Biochemist: How does a binder cover a helical surface that mixes acidic, polar, aliphatic and aromatic side chains? Here is the target, an HNH domain-containing protein: MTDKELDHYNKQQYKKMLAKIKEDSGCVDCGISNHIILDFDHIRDKKYNVSRMIHDGFSWKAIKKEIEKCEVVCANCHRIRTHNRLAG

And here is the starting minibinder: MAEEQIEILDEIIELLEDLAEELEEGGEYDFVEIARDIQMFVKIIRRQVPKTSPESQKRKLRNIKALIDIIADFVGHNSPDAKEIQELFDKLIA

Structural biologist: It has to match charges and hydrogen bonds while fitting the greasy patches. Its third helix runs along the target from Asp3 and Asp7, past Leu6 and Asn10, to Met17 and Trp60, while its second helix meets Met1, Leu6, Tyr9 and Met17. All structures and changes in binding here are computed, not measured.

Biochemist: What does swapping the binder's asparagine 63 to lysine do?

Structural biologist: Predicted binding is stronger. On the third helix, Asn63 hydrogen-bonds to the target's Asp7. Lys63 makes that a salt bridge, keeps the Leu6 packing and backbone hydrogen bond with Asn10, and reaches Asp3, which the binder's Arg59 now also pairs with. Positive charge seems to suit this acidic patch. The swap carries forward.

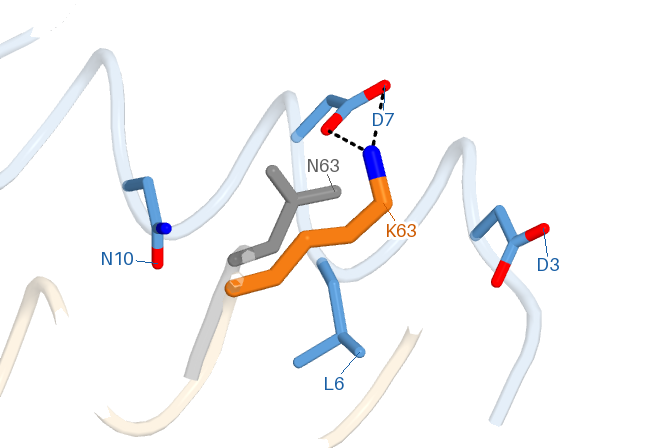
Asparagine 63 to lysine beside the target's Asp3, Leu6, Asp7 and Asn10, with the old side chain gray, the new one orange and target residues blue. These views use one predicted model apiece and draw its polar contacts as dashes; the text counts only contacts that most of the models share.

Biochemist: And leucine 67 to threonine, a turn further along?

Structural biologist: It ranks far worse than the best design so far. Leu67 lies against the target's Tyr9, Asn10 and Gln13. The shorter threonine trades that packing for a hydrogen bond to Asn10, apparently a poor exchange.

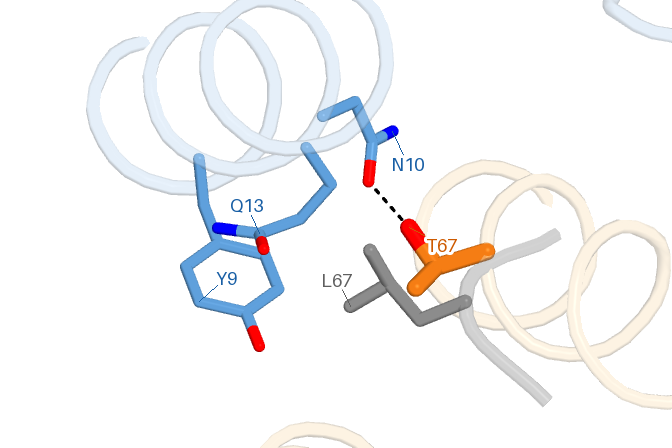
Leucine 67 to threonine, with the target's Tyr9, Asn10 and Gln13.

Biochemist: What about phenylalanine 31 to isoleucine, aspartate 37 to valine and lysine 63 to tryptophan together?

Structural biologist: That candidate is far less likely to bind, by the model, and has no reliable placement. It removes the second helix's ring against the target's Met17, its hydrogen bond to Tyr9, and the third helix's salt bridge to Asp7. Any of these could matter.

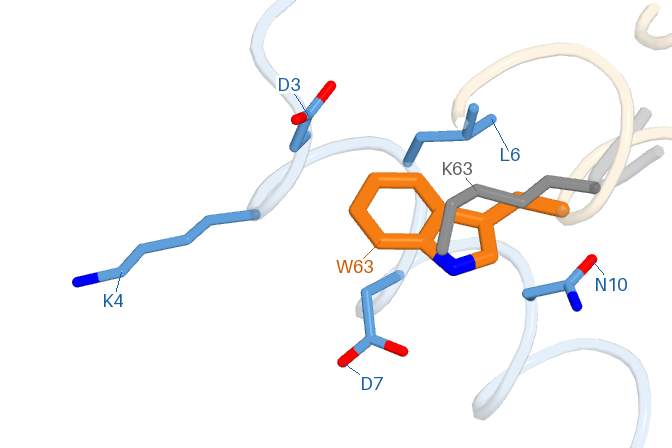
Lysine 63 to tryptophan near the target's Asp3, Leu6, Asp7 and Asn10.

Biochemist: Suppose the only swap is aspartate 37 to isoleucine.

Structural biologist: Predicted binding is much weaker, and the arrangement is uncertain. Asp37 both touches and hydrogen-bonds to the target's Tyr9. Isoleucine's side chain cannot hydrogen-bond, so I infer that the polar partner matters.

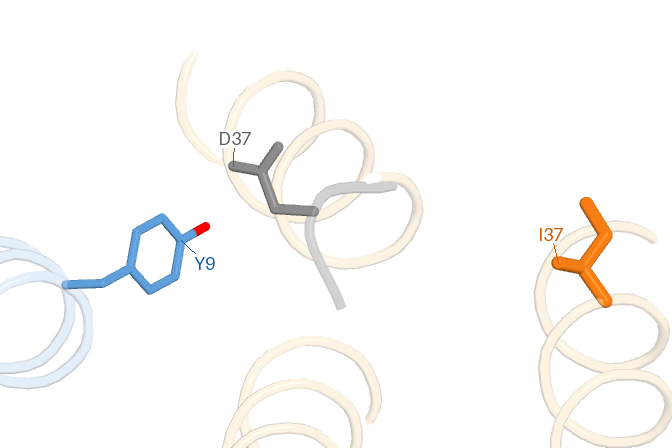
Aspartate 37 to isoleucine, overlaid on the earlier design's pose beside the target's Tyr9.

Biochemist: On the third helix, how about lysine 60 to histidine, lysine 63 to glutamine and isoleucine 64 to leucine?

Structural biologist: The combination ranks far worse, with no dependable complex. The lysines pair with the target's Asp3 and Asp7, and Ile64 rests on Leu6. Losing positive charge is a plausible cause, though the altered shape at 64 may contribute.

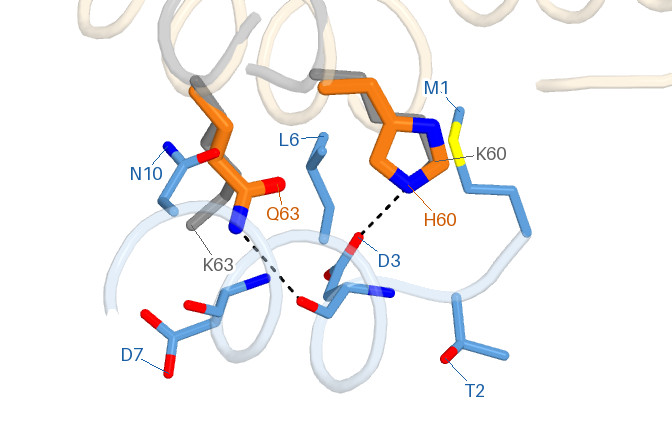
Lysine 63 to glutamine and lysine 60 to histidine near the target's Asp3, Leu6 and Asp7.

Biochemist: Take isoleucine 13 to arginine, glutamate 33 to lysine and phenylalanine 74 to methionine.

Structural biologist: Together they are predicted to boost binding, and all carry forward. Position 13, on the first helix, has no lasting target contact before or after; position 33, on the second, loses a faint touch on the target's Tyr9. On the third, Phe74 meets Lys20, whereas flexible Met74 also reaches Met17 and Ile21. That broader packing may help, but no candidate isolates it.

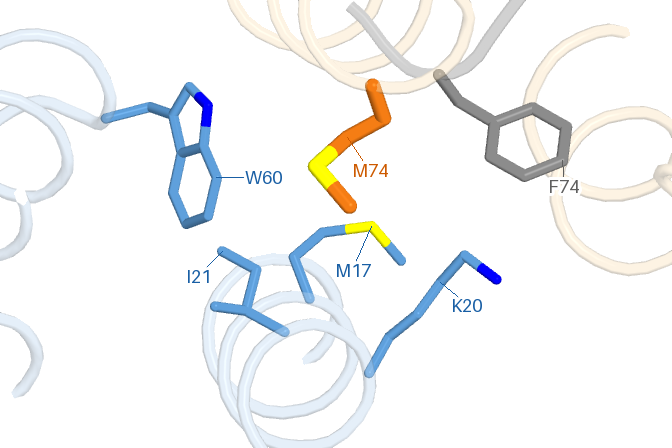
Phenylalanine 74 to methionine, with the target's Met17, Lys20, Ile21 and Trp60.

Biochemist: What follows from arginine 59 to lysine, leucine 67 to histidine and methionine 74 to leucine?

Structural biologist: Much weaker predicted binding, without a trustworthy pose. The swaps alter the binder's contacts with the target's Asp3, Tyr9 region and Met17 patch at once. Polar histidine may replace leucine poorly, but the effects cannot be separated.

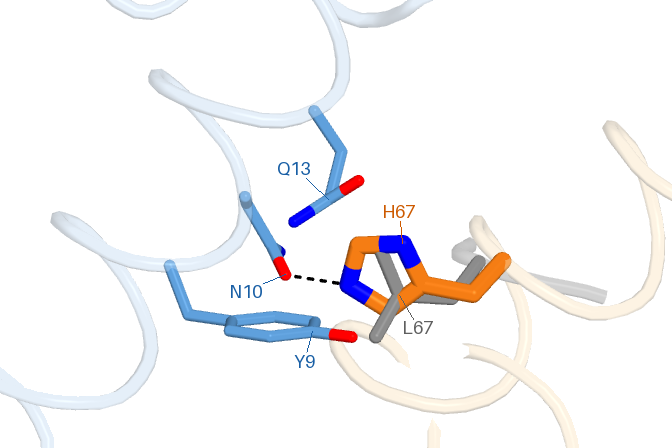
Leucine 67 to histidine beside the target's Tyr9, Asn10 and Gln13.

Biochemist: And aspartate 69 to histidine, also on the third helix?

Structural biologist: It ranks worse. Neither side chain keeps a contact with the target. The binder's Met74 slips off the target's Lys20, but the contacts don't explain why.

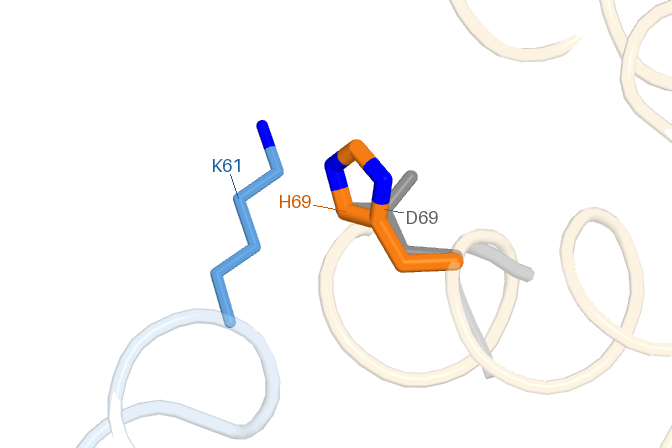
Aspartate 69 to histidine near the target's Lys61.

Biochemist: How does arginine 59 to lysine fare with lysine 60 to methionine and leucine 67 to isoleucine?

Structural biologist: The set is predicted to diminish binding sharply. Positions 59 and 60 both lose their salt bridges to the target's Asp3, although Lys63 picks one up. Met60 lies against Met1 and Leu6, Ile67 keeps leucine's partners, and Met74 leaves Ile21. Poorer charge pairing may be responsible, or isoleucine's different branching.

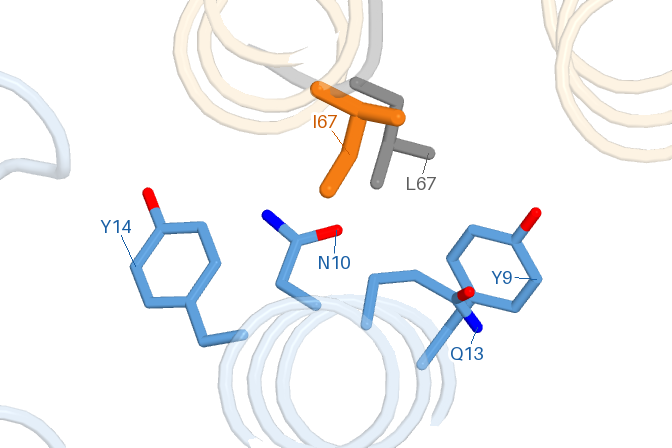
Leucine 67 to isoleucine among the target's Tyr9, Asn10, Gln13 and Tyr14.

Biochemist: Consider isoleucine 45 to tryptophan, lysine 60 to arginine and leucine 67 to arginine.

Structural biologist: By the model, binding is far less likely, and the docking is unresolved. Ile45, on the second helix, touches the target's Met1. Arg60 retains the charge that pairs with Asp3, but Arg67 puts charge where leucine packs. All are larger, so crowding is possible too.

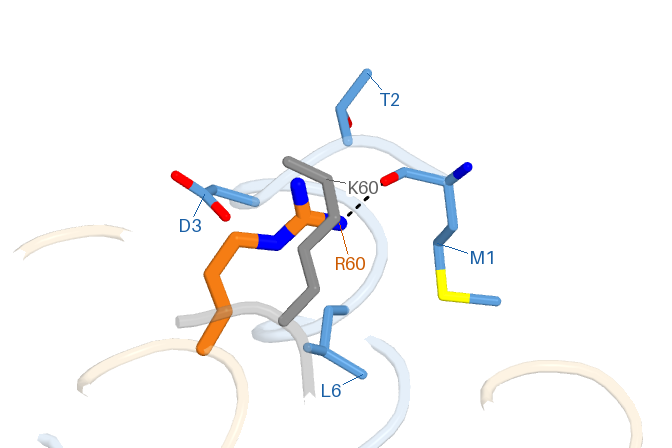
Lysine 60 to arginine beside the target's Met1, Thr2, Asp3 and Leu6.

Biochemist: What of lysine 60 to tyrosine, leucine 67 to asparagine and isoleucine 70 to tyrosine?

Structural biologist: This candidate ranks far worse. Tyr60 gives up the salt bridge to the target's Asp3 and hydrogen-bonds to Met1's backbone. Asn67 hydrogen-bonds to Asn10 but packs only against Tyr9. Tyr70 keeps isoleucine's neighbors, the target's Tyr14, Met17 and Trp60. Packing also fades at binder positions 45, 64 and 74, suggesting a looser fit overall.

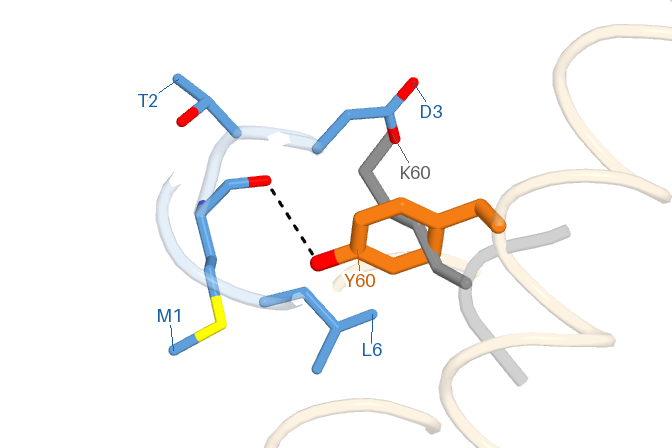
Lysine 60 to tyrosine, with the target's Met1, Thr2, Asp3 and Leu6.

Biochemist: And aspartate 30 to glutamate, on the second helix?

Structural biologist: Predicted binding is essentially unchanged, so Asp30 stays. It has no stable target contact, and the longer glutamate only grazes the target's Lys20. The binder's Lys63 trades packing on Asp3 for a salt bridge, without evident net benefit.

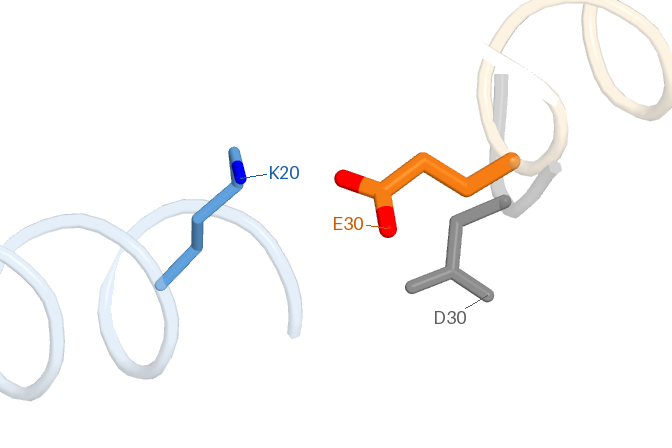
Aspartate 30 to glutamate near the target's Lys20.

Biochemist: What happens with arginine 59 to tyrosine, leucine 67 to valine and aspartate 73 to asparagine?

Structural biologist: Predicted binding is far weaker. Tyr59 hydrogen-bonds to the target's Asp7 but cannot form a salt bridge with Asp3. Further along the helix, Asp73 hydrogen-bonds to the target's Trp60 and pairs with its Lys64; Asn73 only hydrogen-bonds to Lys64. Val67 keeps leucine's partners with less bulk. The lost charges and smaller side chain could all contribute.

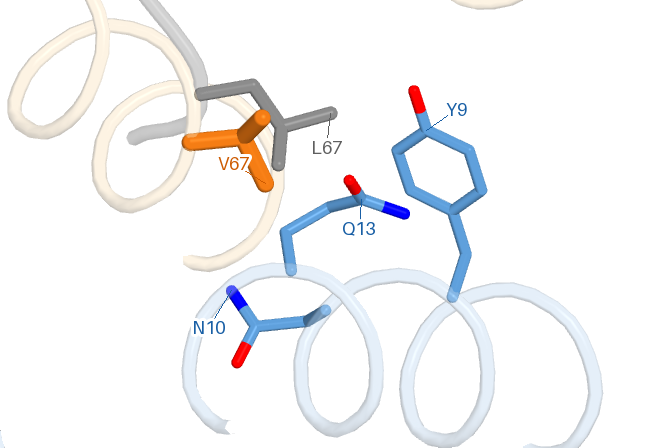
Leucine 67 to valine against the target's Tyr9, Asn10 and Gln13.

Biochemist: How about valine 32 to serine, on the second helix?

Structural biologist: It ranks far worse, and its position on the target becomes uncertain. Val32 has no persistent target contact, so the interface offers no explanation. Perhaps it supports the binder's own fold.

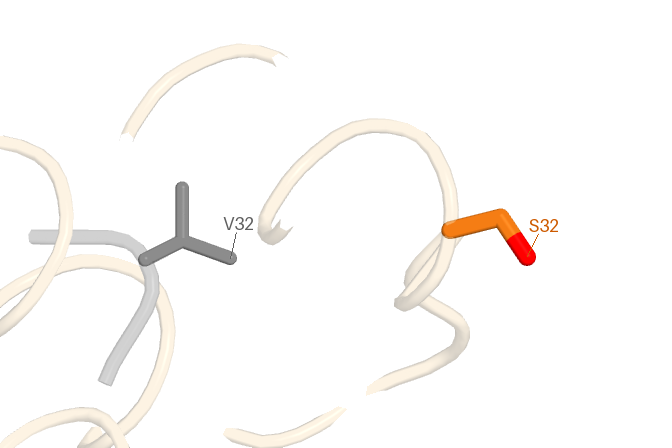
Valine 32 to serine, overlaid on the earlier design's pose, with no target residue close enough to draw.

Biochemist: And leucine 67 to tyrosine by itself?

Structural biologist: That is predicted to diminish binding greatly, leaving no credible pose. The ring may be too bulky for leucine's place against the target's Tyr9, Asn10 and Gln13. Since smaller threonine also fares badly, I suspect a close requirement for shape.

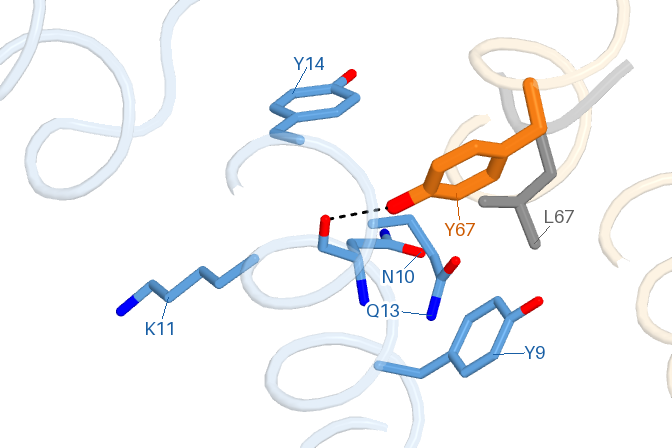
Leucine 67 to tyrosine among the target's Tyr9, Asn10, Gln13 and Tyr14.

Biochemist: What about its neighbor, alanine 66 to aspartate?

Structural biologist: The candidate is more likely to bind, by the model, and the swap is kept. Ala66 only brushes the target's Asn10 and Tyr14. Asp66 hydrogen-bonds to Tyr14 and to the backbone of the target's Trp60, which it also packs against. Satisfying those polar groups seems to outweigh the binder's Lys63 losing touch with Asp3.

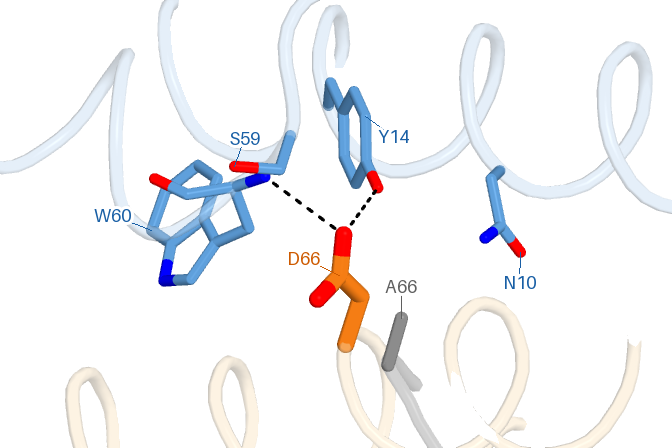
Alanine 66 to aspartate, with the target's Asn10, Tyr14, Ser59 and Trp60.

Biochemist: Which design comes out best overall?

Structural biologist: That one, carrying Arg13, Lys33, Lys63, Asp66 and Met74. It ranks far better than the start, with a confidently predicted interface: MAEEQIEILDEIRELLEDLAEELEEGGEYDFVKIARDIQMFVKIIRRQVPKTSPESQKRKLRKIKDLIDIIADMVGHNSPDAKEIQELFDKLIA

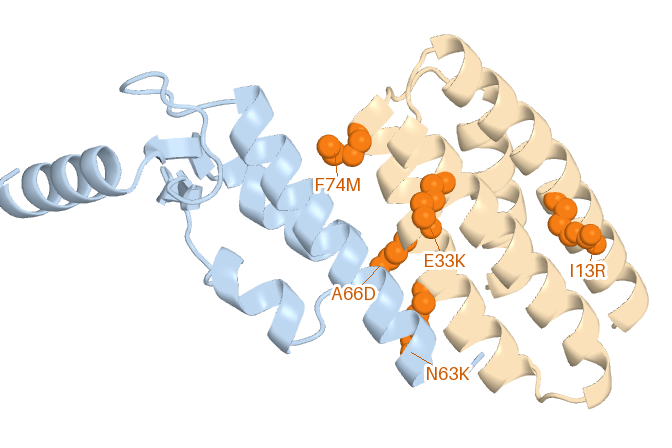
The final complex, target pale blue and binder pale orange, with side chains that differ from the start as orange spheres.

Biochemist: So what does this target want from a binder?

Structural biologist: The predictions favor positive side chains at binder positions 59, 60 and 63, facing the target's Asp3 and Asp7. They favor aspartates at 37 for the target's Tyr9, at 66 for its Tyr14 and Trp60, and at 73 for its Trp60 and Lys64. Hydrophobic packing completes the interface: the binder's Phe41, Ile44, Ile45 and Ile64 around Met1 and Leu6, its Leu67 against Tyr9, Asn10 and Gln13, and its Phe31, Ile70 and Met74 around Met17.

Evidence from single swaps supports Asp37, Lys63, Asp66 and Leu67; the rest relies on contacts or combined swaps. The predictions argue against replacing Leu67, making position 37 greasy or stripping charge opposite the acidic patch. They also warn against assuming that binder residues such as Val32 and Asp69 are free to change just because they make no lasting contact.